# Fitting a minibinder to a spore coat protein U/FanG domain

The surface the binder covered was a patch of strands and loops, lined mostly with leucine, valine and alanine, along with glycine, a threonine and a proline. It belonged to our target, a spore coat protein U/FanG domain-containing protein from Rhodocyclales.

Here is the target: MRKPIRTLSGILALALSLTNAHAASTSTSFQVTATVGTACTVSAANLDYGTYNPLALLPTSVTTTVTVQCTLLAAYTVGLSAGSGSGATVAVRKMTKGGDTLAYSLYQDAAHLLVWGDSIGTDTIAGVGTGLAVPHVVYGQIPALQNVNAGSYSDTIVVSVNY

And here is the starting binder, 87 residues long: MERVRLRFSDGDFVEVRIYGDRLPRREREAFARRLARFIRGSGRYVRAHVYFRSEDLAVVLGYDRRNRPAAFVLDRRDWEVLAAREA

The predicted pose of the binder on its target:
């Protein structure tokens, strides 16, 4: 009988050689960090009422858009100044042509119930950043039956985003 | 902007506006209907604007009856709110 034990010892030595083939590993790590700051941008389209007819019985209503892009989840407010007209308020804004004035208003809503002003917590609008451009509609209205001189009236509104 | 208005059998409705994504109309309507049910189930919000950030993420602005916004980061696949913020 050939001694398969020597052949078995060779197989065992090969098996022990396979079990001794050990890949040791060692590891470490480093932290990667970044801070993403809060940021906002704002743009506004002009609001053009077109022709105001002082004899018309209905107000002249037009809309424009203020577009805000804030970083994701940033809370913000948007305020509209009273404008440049002498004696103007957010409740009664004034376009001017020389010494002449034409009263108008800017609202948060299509029903013209909520004045859009610049007092945070009172008459500003609130938003939360989406990381994308978010449109906010400005509802403009000129009250009917203002006896004003003909010509081109204008005003400048400062848009403020607080975040 | 795509606008979808959904009315419920009790006469209430939720308006959903969708921005940023070019989903087929059927998929936009199905999403808006599901969102309207979710918003209505909360009892707090009456209107929502949705901003699709990617195929997997949307940001939902829910508006209450006083027009106050809250933001929700929504996983579109699992319908899971990942983060939220009130204004």
């Amino acid at each position: 009988m050939r001694k398969p034990i020597r052949t078995l010892s060779g197989i065992l030595a090969l098996a022990l050689s396979l079990t001794n083939a050990h890949a040791a590993s060692t590891s470490t790590s480093f932290q990667v960090t970044a801070t993403v700051g809060t940021a906002c941008t704002v743009s506004a389209a002009n609001l053009d009422y077109g022709t105001y007819n002082p004899l018309a019985l209905l107000p002249t209503s037009v809309t424009t858009t203020v577009t805000v892009q804030c970083t994701l989840l940033a809370a913000y407010t948007v305020g509209l100044s009273a404008g440049s007209g002498s004696g103007a308020t957010v409740a009664v804004r004034k376009m001017t042509k020389g010494g002449d004035t034409l009263a108008y208003s800017l609202y948060q809503d299509a029903a013209h119930l909520l004045v859009w002003g610049d007092s945070i917590g009172t008459d500003t609008i609130a938003g939360v950043g989406t990381g994308l451009a978010v449109p906010h509609v400005v509802y403009g209205q000129i009250p009917a039956l203002q006896n004003v001189n003909a010509g081109s009236y204008s005003d400048t509104i400062v848009v403020s985003v607080n975040y | 902007m795509e606008r979808v208005r959904l009315r419920f059998s009790d006469g209430d409705f939720v308006e959903v506006r969708i921005y940023g994504d070019r989903l087929p109309r059927r998929e936009r309507e199905a999403f808006a209907r599901r969102l309207a049910r979710f918003i209505r189930g909360s009892g707090r919000y009456v209107r929502a604007h949705v901003y699709f950030r990617s195929e997997d993420l949307a940001v939902v602005l829910g508006y209450d009856r006083r027009n106050r916004p809250a933001a929700f980061v929504l996983d579109r696949r699992d319908w899971e709110v990942l983060a939220a913020r009130e204004a």

Every structure and effect on binding came from prediction, not laboratory measurement. Each trial made substitutions in the binder and compared the result with the baseline, the best design up to that point.

## Arginine 33 to leucine, isoleucine 39 to serine

According to the prediction, this pair made the binder far worse at holding the target. Both positions lay in the binder's first helix, with no steady target contact, yet the variant could not be placed with confidence. The contacts did not explain this, though a polar serine might have weakened the fold.

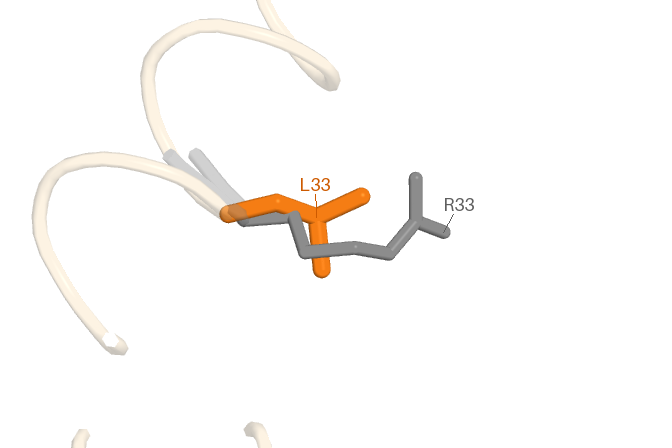
Arginine 33 to leucine is laid onto the earlier pose, with the old side chain gray, the new one orange, and no target residue (blue in later close-ups) near enough to draw. Dashes in these pictures mark polar contacts in a single prediction; some don't hold up in repeat predictions, and the text doesn't count them.

## Alanine 71 to methionine, arginine 85 to tyrosine

With these substitutions, the baseline was predicted to remain much the better binder. Ala71, in the binder's fifth strand, had rested against target Val128. Arg85, in the sixth, had touched Val128 and Leu73 and hydrogen-bonded to the Leu73 backbone. No reliable pose emerged, perhaps because methionine crowded a tight spot or tyrosine could not reproduce that bond.

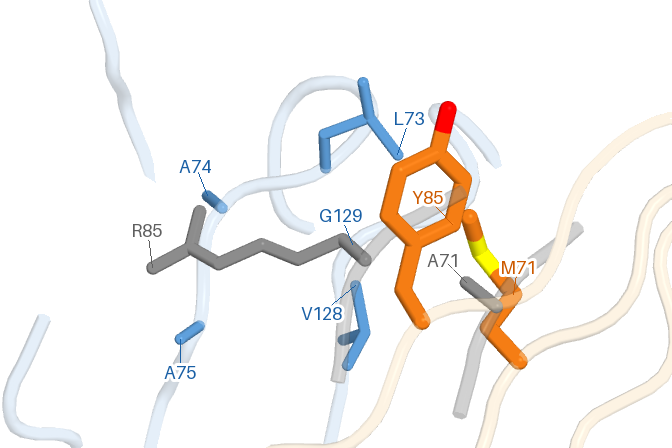
Arginine 85 to tyrosine and alanine 71 to methionine are shown near target Leu73, Ala75 and Val128.

## Tyrosine 19 to arginine, arginine 53 to methionine, proline 69 to alanine, arginine 85 to glutamate

Assessed computationally, this variant fell far short of the baseline, and its placement was uncertain. All four binder strand residues had made contacts: Tyr19 with target Pro135, Arg53 with Leu132, Pro69 with Ala126 and Gly127, and Arg85 with Leu73 and Val128. Glutamate cannot donate arginine's hydrogen bond, but we could not single out one cause.

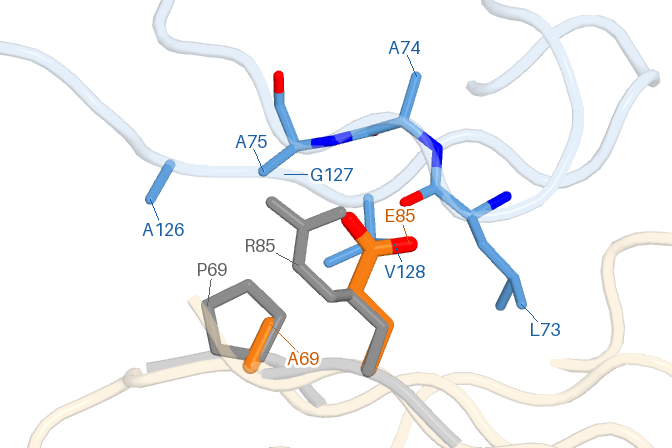
Arginine 85 to glutamate and proline 69 to alanine are laid onto the earlier pose near target Leu73, Ala126, Gly127 and Val128.

## Tyrosine 19 to glycine, glutamate 86 to glutamine

The prediction had this pair greatly weakening the binder's hold, leaving no dependable pose. Binder Glu86 had only grazed target Val128, whereas Tyr19, in the second strand, had lain against Pro135. Aromatic rings pair well with proline, so removing the ring seemed the likelier problem.

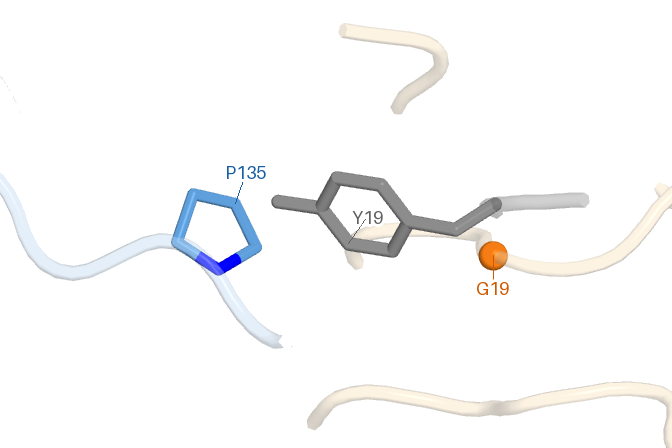
Tyrosine 19 to glycine is shown beside target Pro135.

## Tyrosine 19 to leucine, alanine 48 to valine

Once these went in, the baseline won the predicted comparison by a wide margin, and the variant had no clear placement. Binder Ala48, in the third strand, had made no lasting contact. Leucine kept position 19 hydrophobic but may have lacked the broad, flat face for target Pro135.

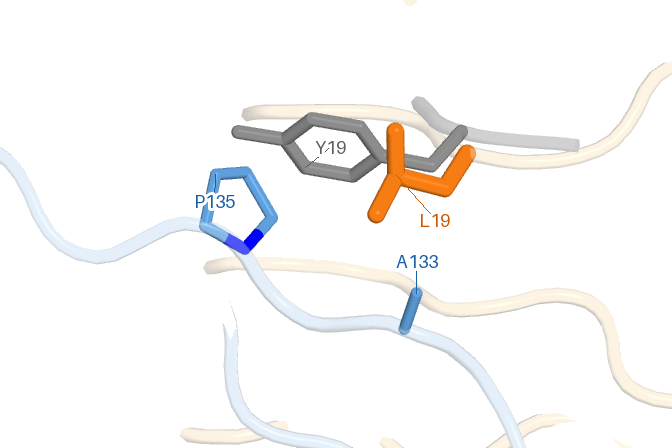
Tyrosine 19 to leucine is shown near target Ala133 and Pro135.

## Tyrosine 19 to histidine, arginine 53 to tyrosine, proline 69 to tyrosine, glutamate 86 to arginine

In the computed assessment, this binder greatly underperformed the baseline and could not be positioned reliably. Histidine offered target Pro135 a smaller, more polar ring, while the new tyrosines brought rigid bulk to positions that had met Leu132, Ala126 and Gly127. Any of these could have mattered, as could the charge reversal at the edge near Val128.

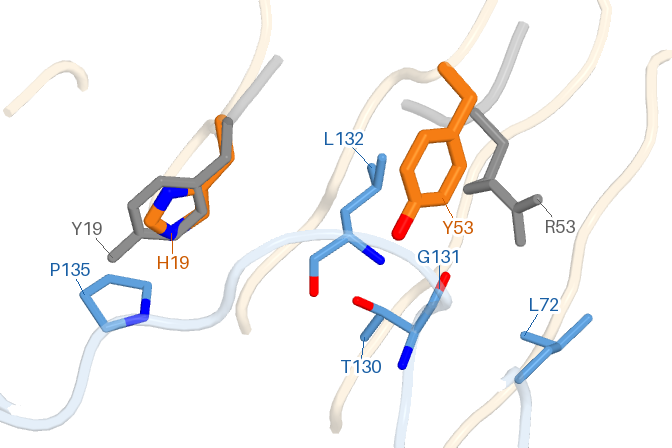
Arginine 53 to tyrosine and tyrosine 19 to histidine are laid onto the earlier pose near target Leu72, Thr130, Leu132 and Pro135.

## Leucine 57 to glutamine, leucine 82 to valine

According to the prediction, these substitutions made the binder far better at holding the target, and both entered the baseline. Neither leucine, in the binder's fourth and sixth strands, had touched the target steadily. Afterwards Gln57 just brushed target Leu72, and Val82 stayed clear. So small a contact hardly explained so large a gain.

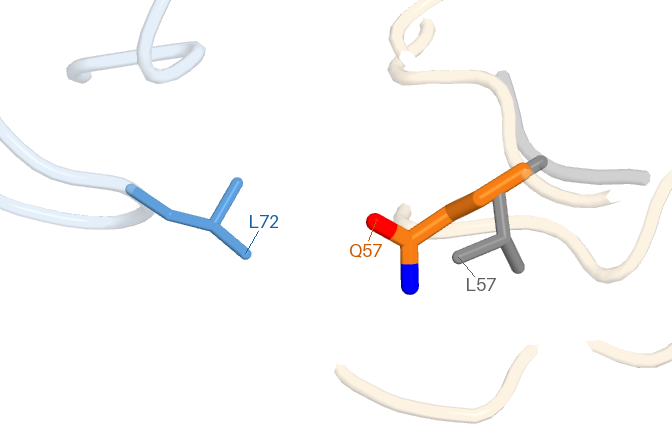
Leucine 57 to glutamine is shown beside target Leu72.

## Leucine 61 to lysine, proline 69 to alanine

With this pair, the new baseline was expected to remain far superior, and the variant's pose was unresolved. Leu61, in the binder's fourth strand, had sat against target Thr130, and Pro69 against Ala126 and Gly127. Lysine may have put a charge in a nonpolar contact, while alanine offered less surface than proline.

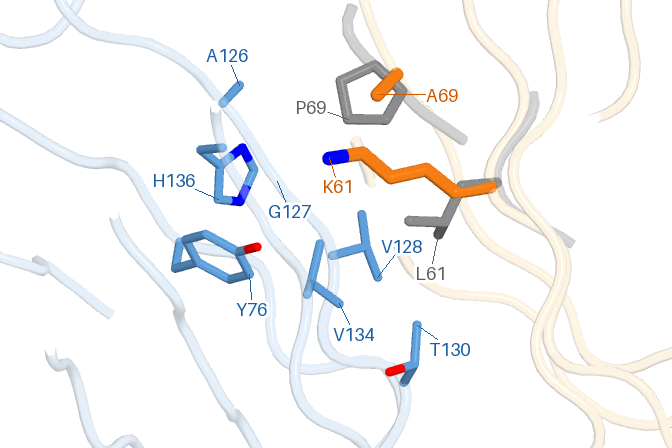
Leucine 61 to lysine and proline 69 to alanine are laid onto the earlier pose near target Ala126, Gly127, Thr130 and Val134.

## Phenylalanine 31 to tyrosine, valine 46 to arginine, leucine 61 to asparagine, asparagine 67 to glycine

Assessed by prediction, this variant trailed the baseline badly and had no trustworthy placement. Of the four binder residues, only Leu61 had made a steady contact, with target Thr130. Asparagine, like lysine, is polar, which suggested a preference for a hydrophobic side chain here, although neither was tested alone.

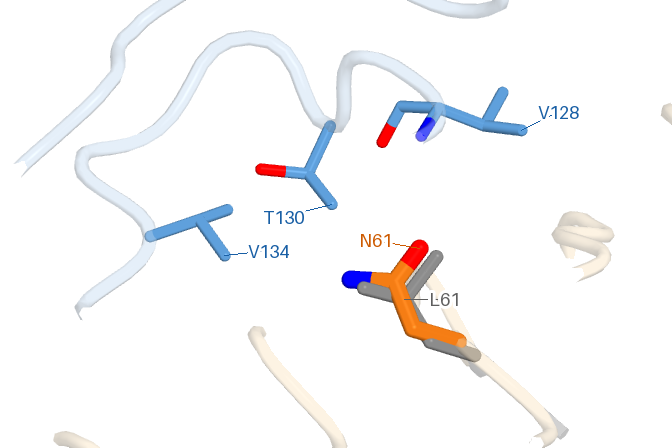
Leucine 61 to asparagine is laid onto the earlier pose near target Val128, Thr130 and Val134.

## Valine 73 to asparagine, arginine 85 to glycine

These substitutions left the binder far worse at holding the target in the prediction, with no convincing pose. Val73, in the binder's fifth strand, had nestled against target Leu72 and Leu73. An amide probably suited those leucines poorly, and glycine removed the arginine side chain that had also engaged Leu73.

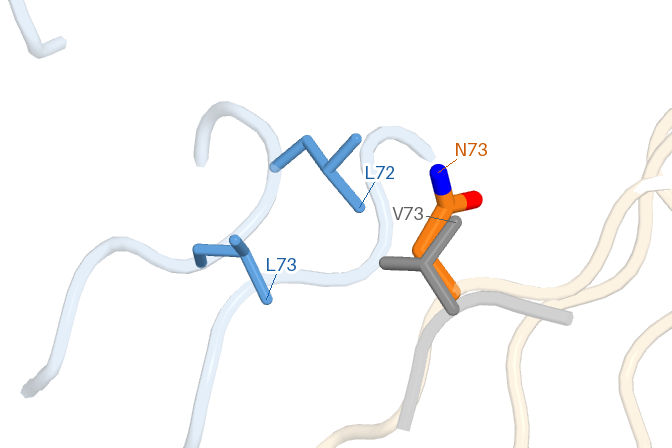
Valine 73 to asparagine is laid onto the earlier pose beside target Leu72 and Leu73.

## Glycine 20 to asparagine, arginine 28 to isoleucine, alanine 32 to methionine, histidine 49 to glutamate

With these four in place, the baseline was outperformed in predicted binding, so all were carried forward. Binder loop position 20 and helix positions 28 and 32 had no steady contact before or after. Glu49, in the third strand, newly skimmed target Val134 and Pro135. The contacts offered no clear reason for the gain.

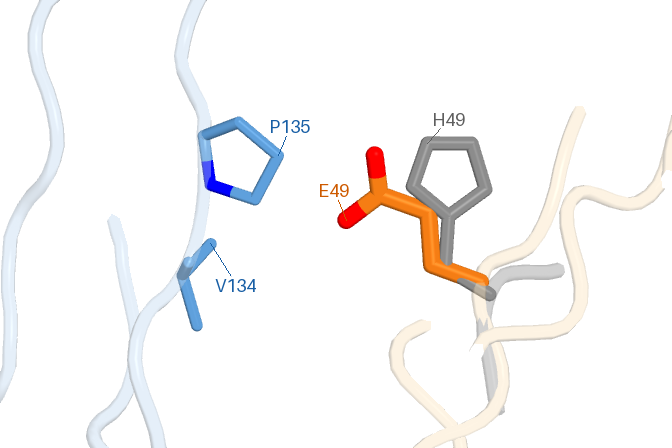
Histidine 49 to glutamate is shown near target Val134 and Pro135.

## Tyrosine 51 to isoleucine, phenylalanine 52 to leucine

Assessed computationally, this binder performed far below the baseline. Tyr51, in the binder's third strand, had spanned target Thr130, Leu132 and Val134; isoleucine kept the first two but lost Val134. Position 52 lost its faint touch on Leu132, and binder Val59 lost Thr130. Isoleucine was probably too short to bridge the patch.

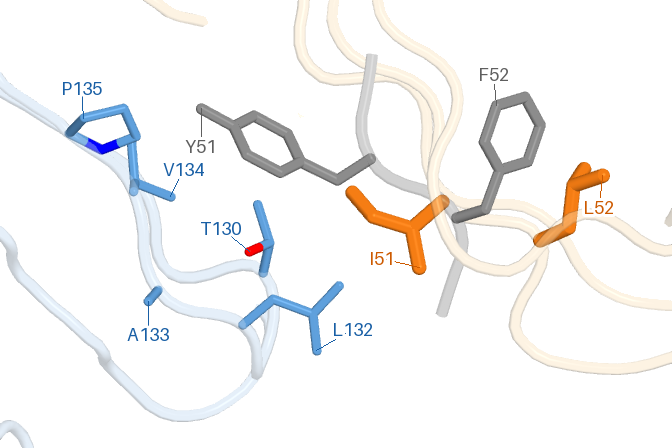
Tyrosine 51 to isoleucine and phenylalanine 52 to leucine are shown near target Thr130, Leu132 and Val134.

## Tyrosine 51 to lysine, phenylalanine 52 to alanine, arginine 53 to alanine, alanine 87 to lysine

According to the prediction, this set greatly weakened the binder's hold, and its position became uncertain. In this baseline, binder Arg53 lay against target Leu72 and Leu132 and hydrogen-bonded to the Thr130 backbone. Losing that side chain along with the Tyr51 ring plausibly undid much of the interface. Binder Phe52 and Ala87 had made only glancing contacts.

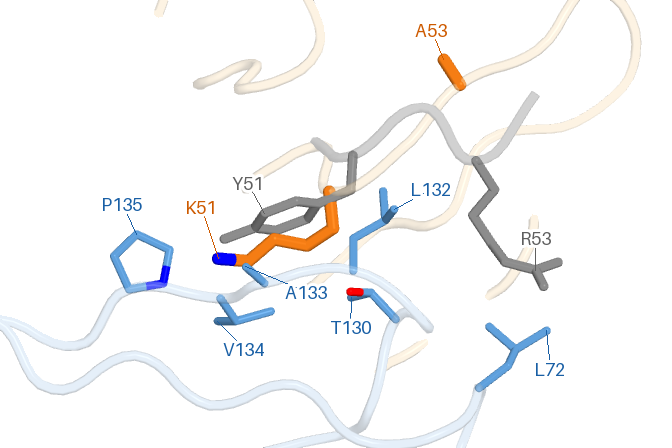
Tyrosine 51 to lysine and arginine 53 to alanine are laid onto the earlier pose near target Leu72, Thr130, Leu132 and Val134.

## Valine 46 to arginine, phenylalanine 52 to leucine

With this pair, the baseline was predicted to be overtaken, and both were kept. In the binder's third strand, position 46 still had no steady contact, and Leu52 grazed target Leu132 as phenylalanine had. Elsewhere, binder Asn20 settled against Leu132, which may have helped. Both substitutions had appeared in losing variants, casting more suspicion on their earlier companions, especially tyrosine 51 to isoleucine.

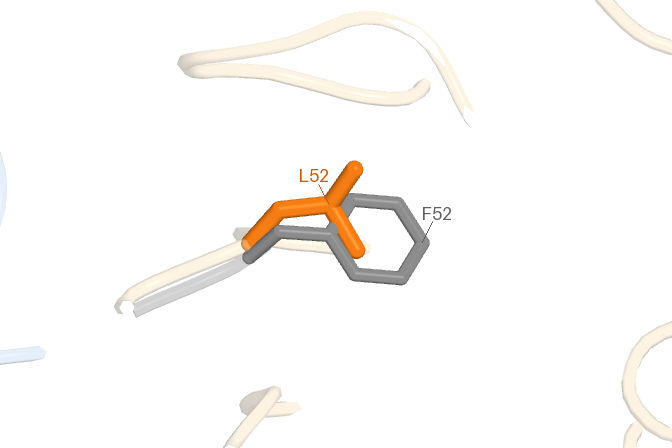
Phenylalanine 52 to leucine is shown with no target residue near enough to draw.

## Asparagine 20 to phenylalanine, alanine 87 to methionine

In the computed assessment, this binder underperformed the baseline. Phe20 gave up the contact that Asn20 had made with target Leu132. At the binder's tip, Met87 pressed against target Ala75 and Val128, which alanine had only brushed, and binder Pro69 also gained Val128. Those additions apparently did not offset the change in the loop, though neither substitution was isolated.

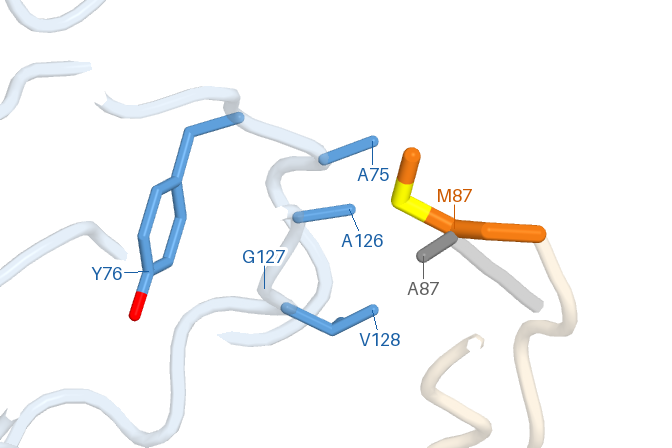
Alanine 87 to methionine is shown near target Ala75, Ala126, Gly127 and Val128.

## What this target wanted

The best design combined leucine 57 to glutamine, leucine 82 to valine, glycine 20 to asparagine, arginine 28 to isoleucine, alanine 32 to methionine, histidine 49 to glutamate, valine 46 to arginine and phenylalanine 52 to leucine. It was predicted to bind far better than the starting design, with a confidently modelled interface.

Here is its sequence: MERVRLRFSDGDFVEVRIYNDRLPRREIEAFMRRLARFIRGSGRYRRAEVYLRSEDQAVVLGYDRRNRPAAFVLDRRDWEVVAAREA

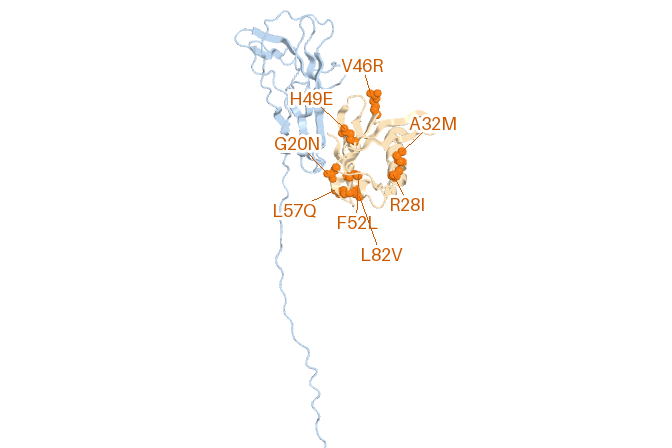
The final complex shows the target in pale blue, the binder in pale orange, and side chains that differ from the start as orange spheres.

Substitutions always came in groups, so lessons about single positions were inferences. The predictions favored large aromatic rings at binder positions 19 and 51, with Tyr19 on target Pro135 and Tyr51 across Thr130, Leu132 and Val134. They favored arginines at binder positions 53 and 85, long enough to lie against the target's leucines while hydrogen-bonding to its backbone at Thr130 and Leu73.

Nonpolar binder residues completed the interface: Val59 and Leu61 on target Thr130, Val73 on Leu72 and Leu73, and the compact Pro69 and Ala71 along Ala126 to Val128. At the edge, binder Asn20 on target Leu132 was preferred to a bulky ring.

The predictions argued against replacing those tyrosines or arginines, putting polar groups at binder positions 61 or 73, or adding bulk at 69 or 71. Every predicted gain came from keeping that core and changing residues that had made little or no contact, although such positions were not always safe to change.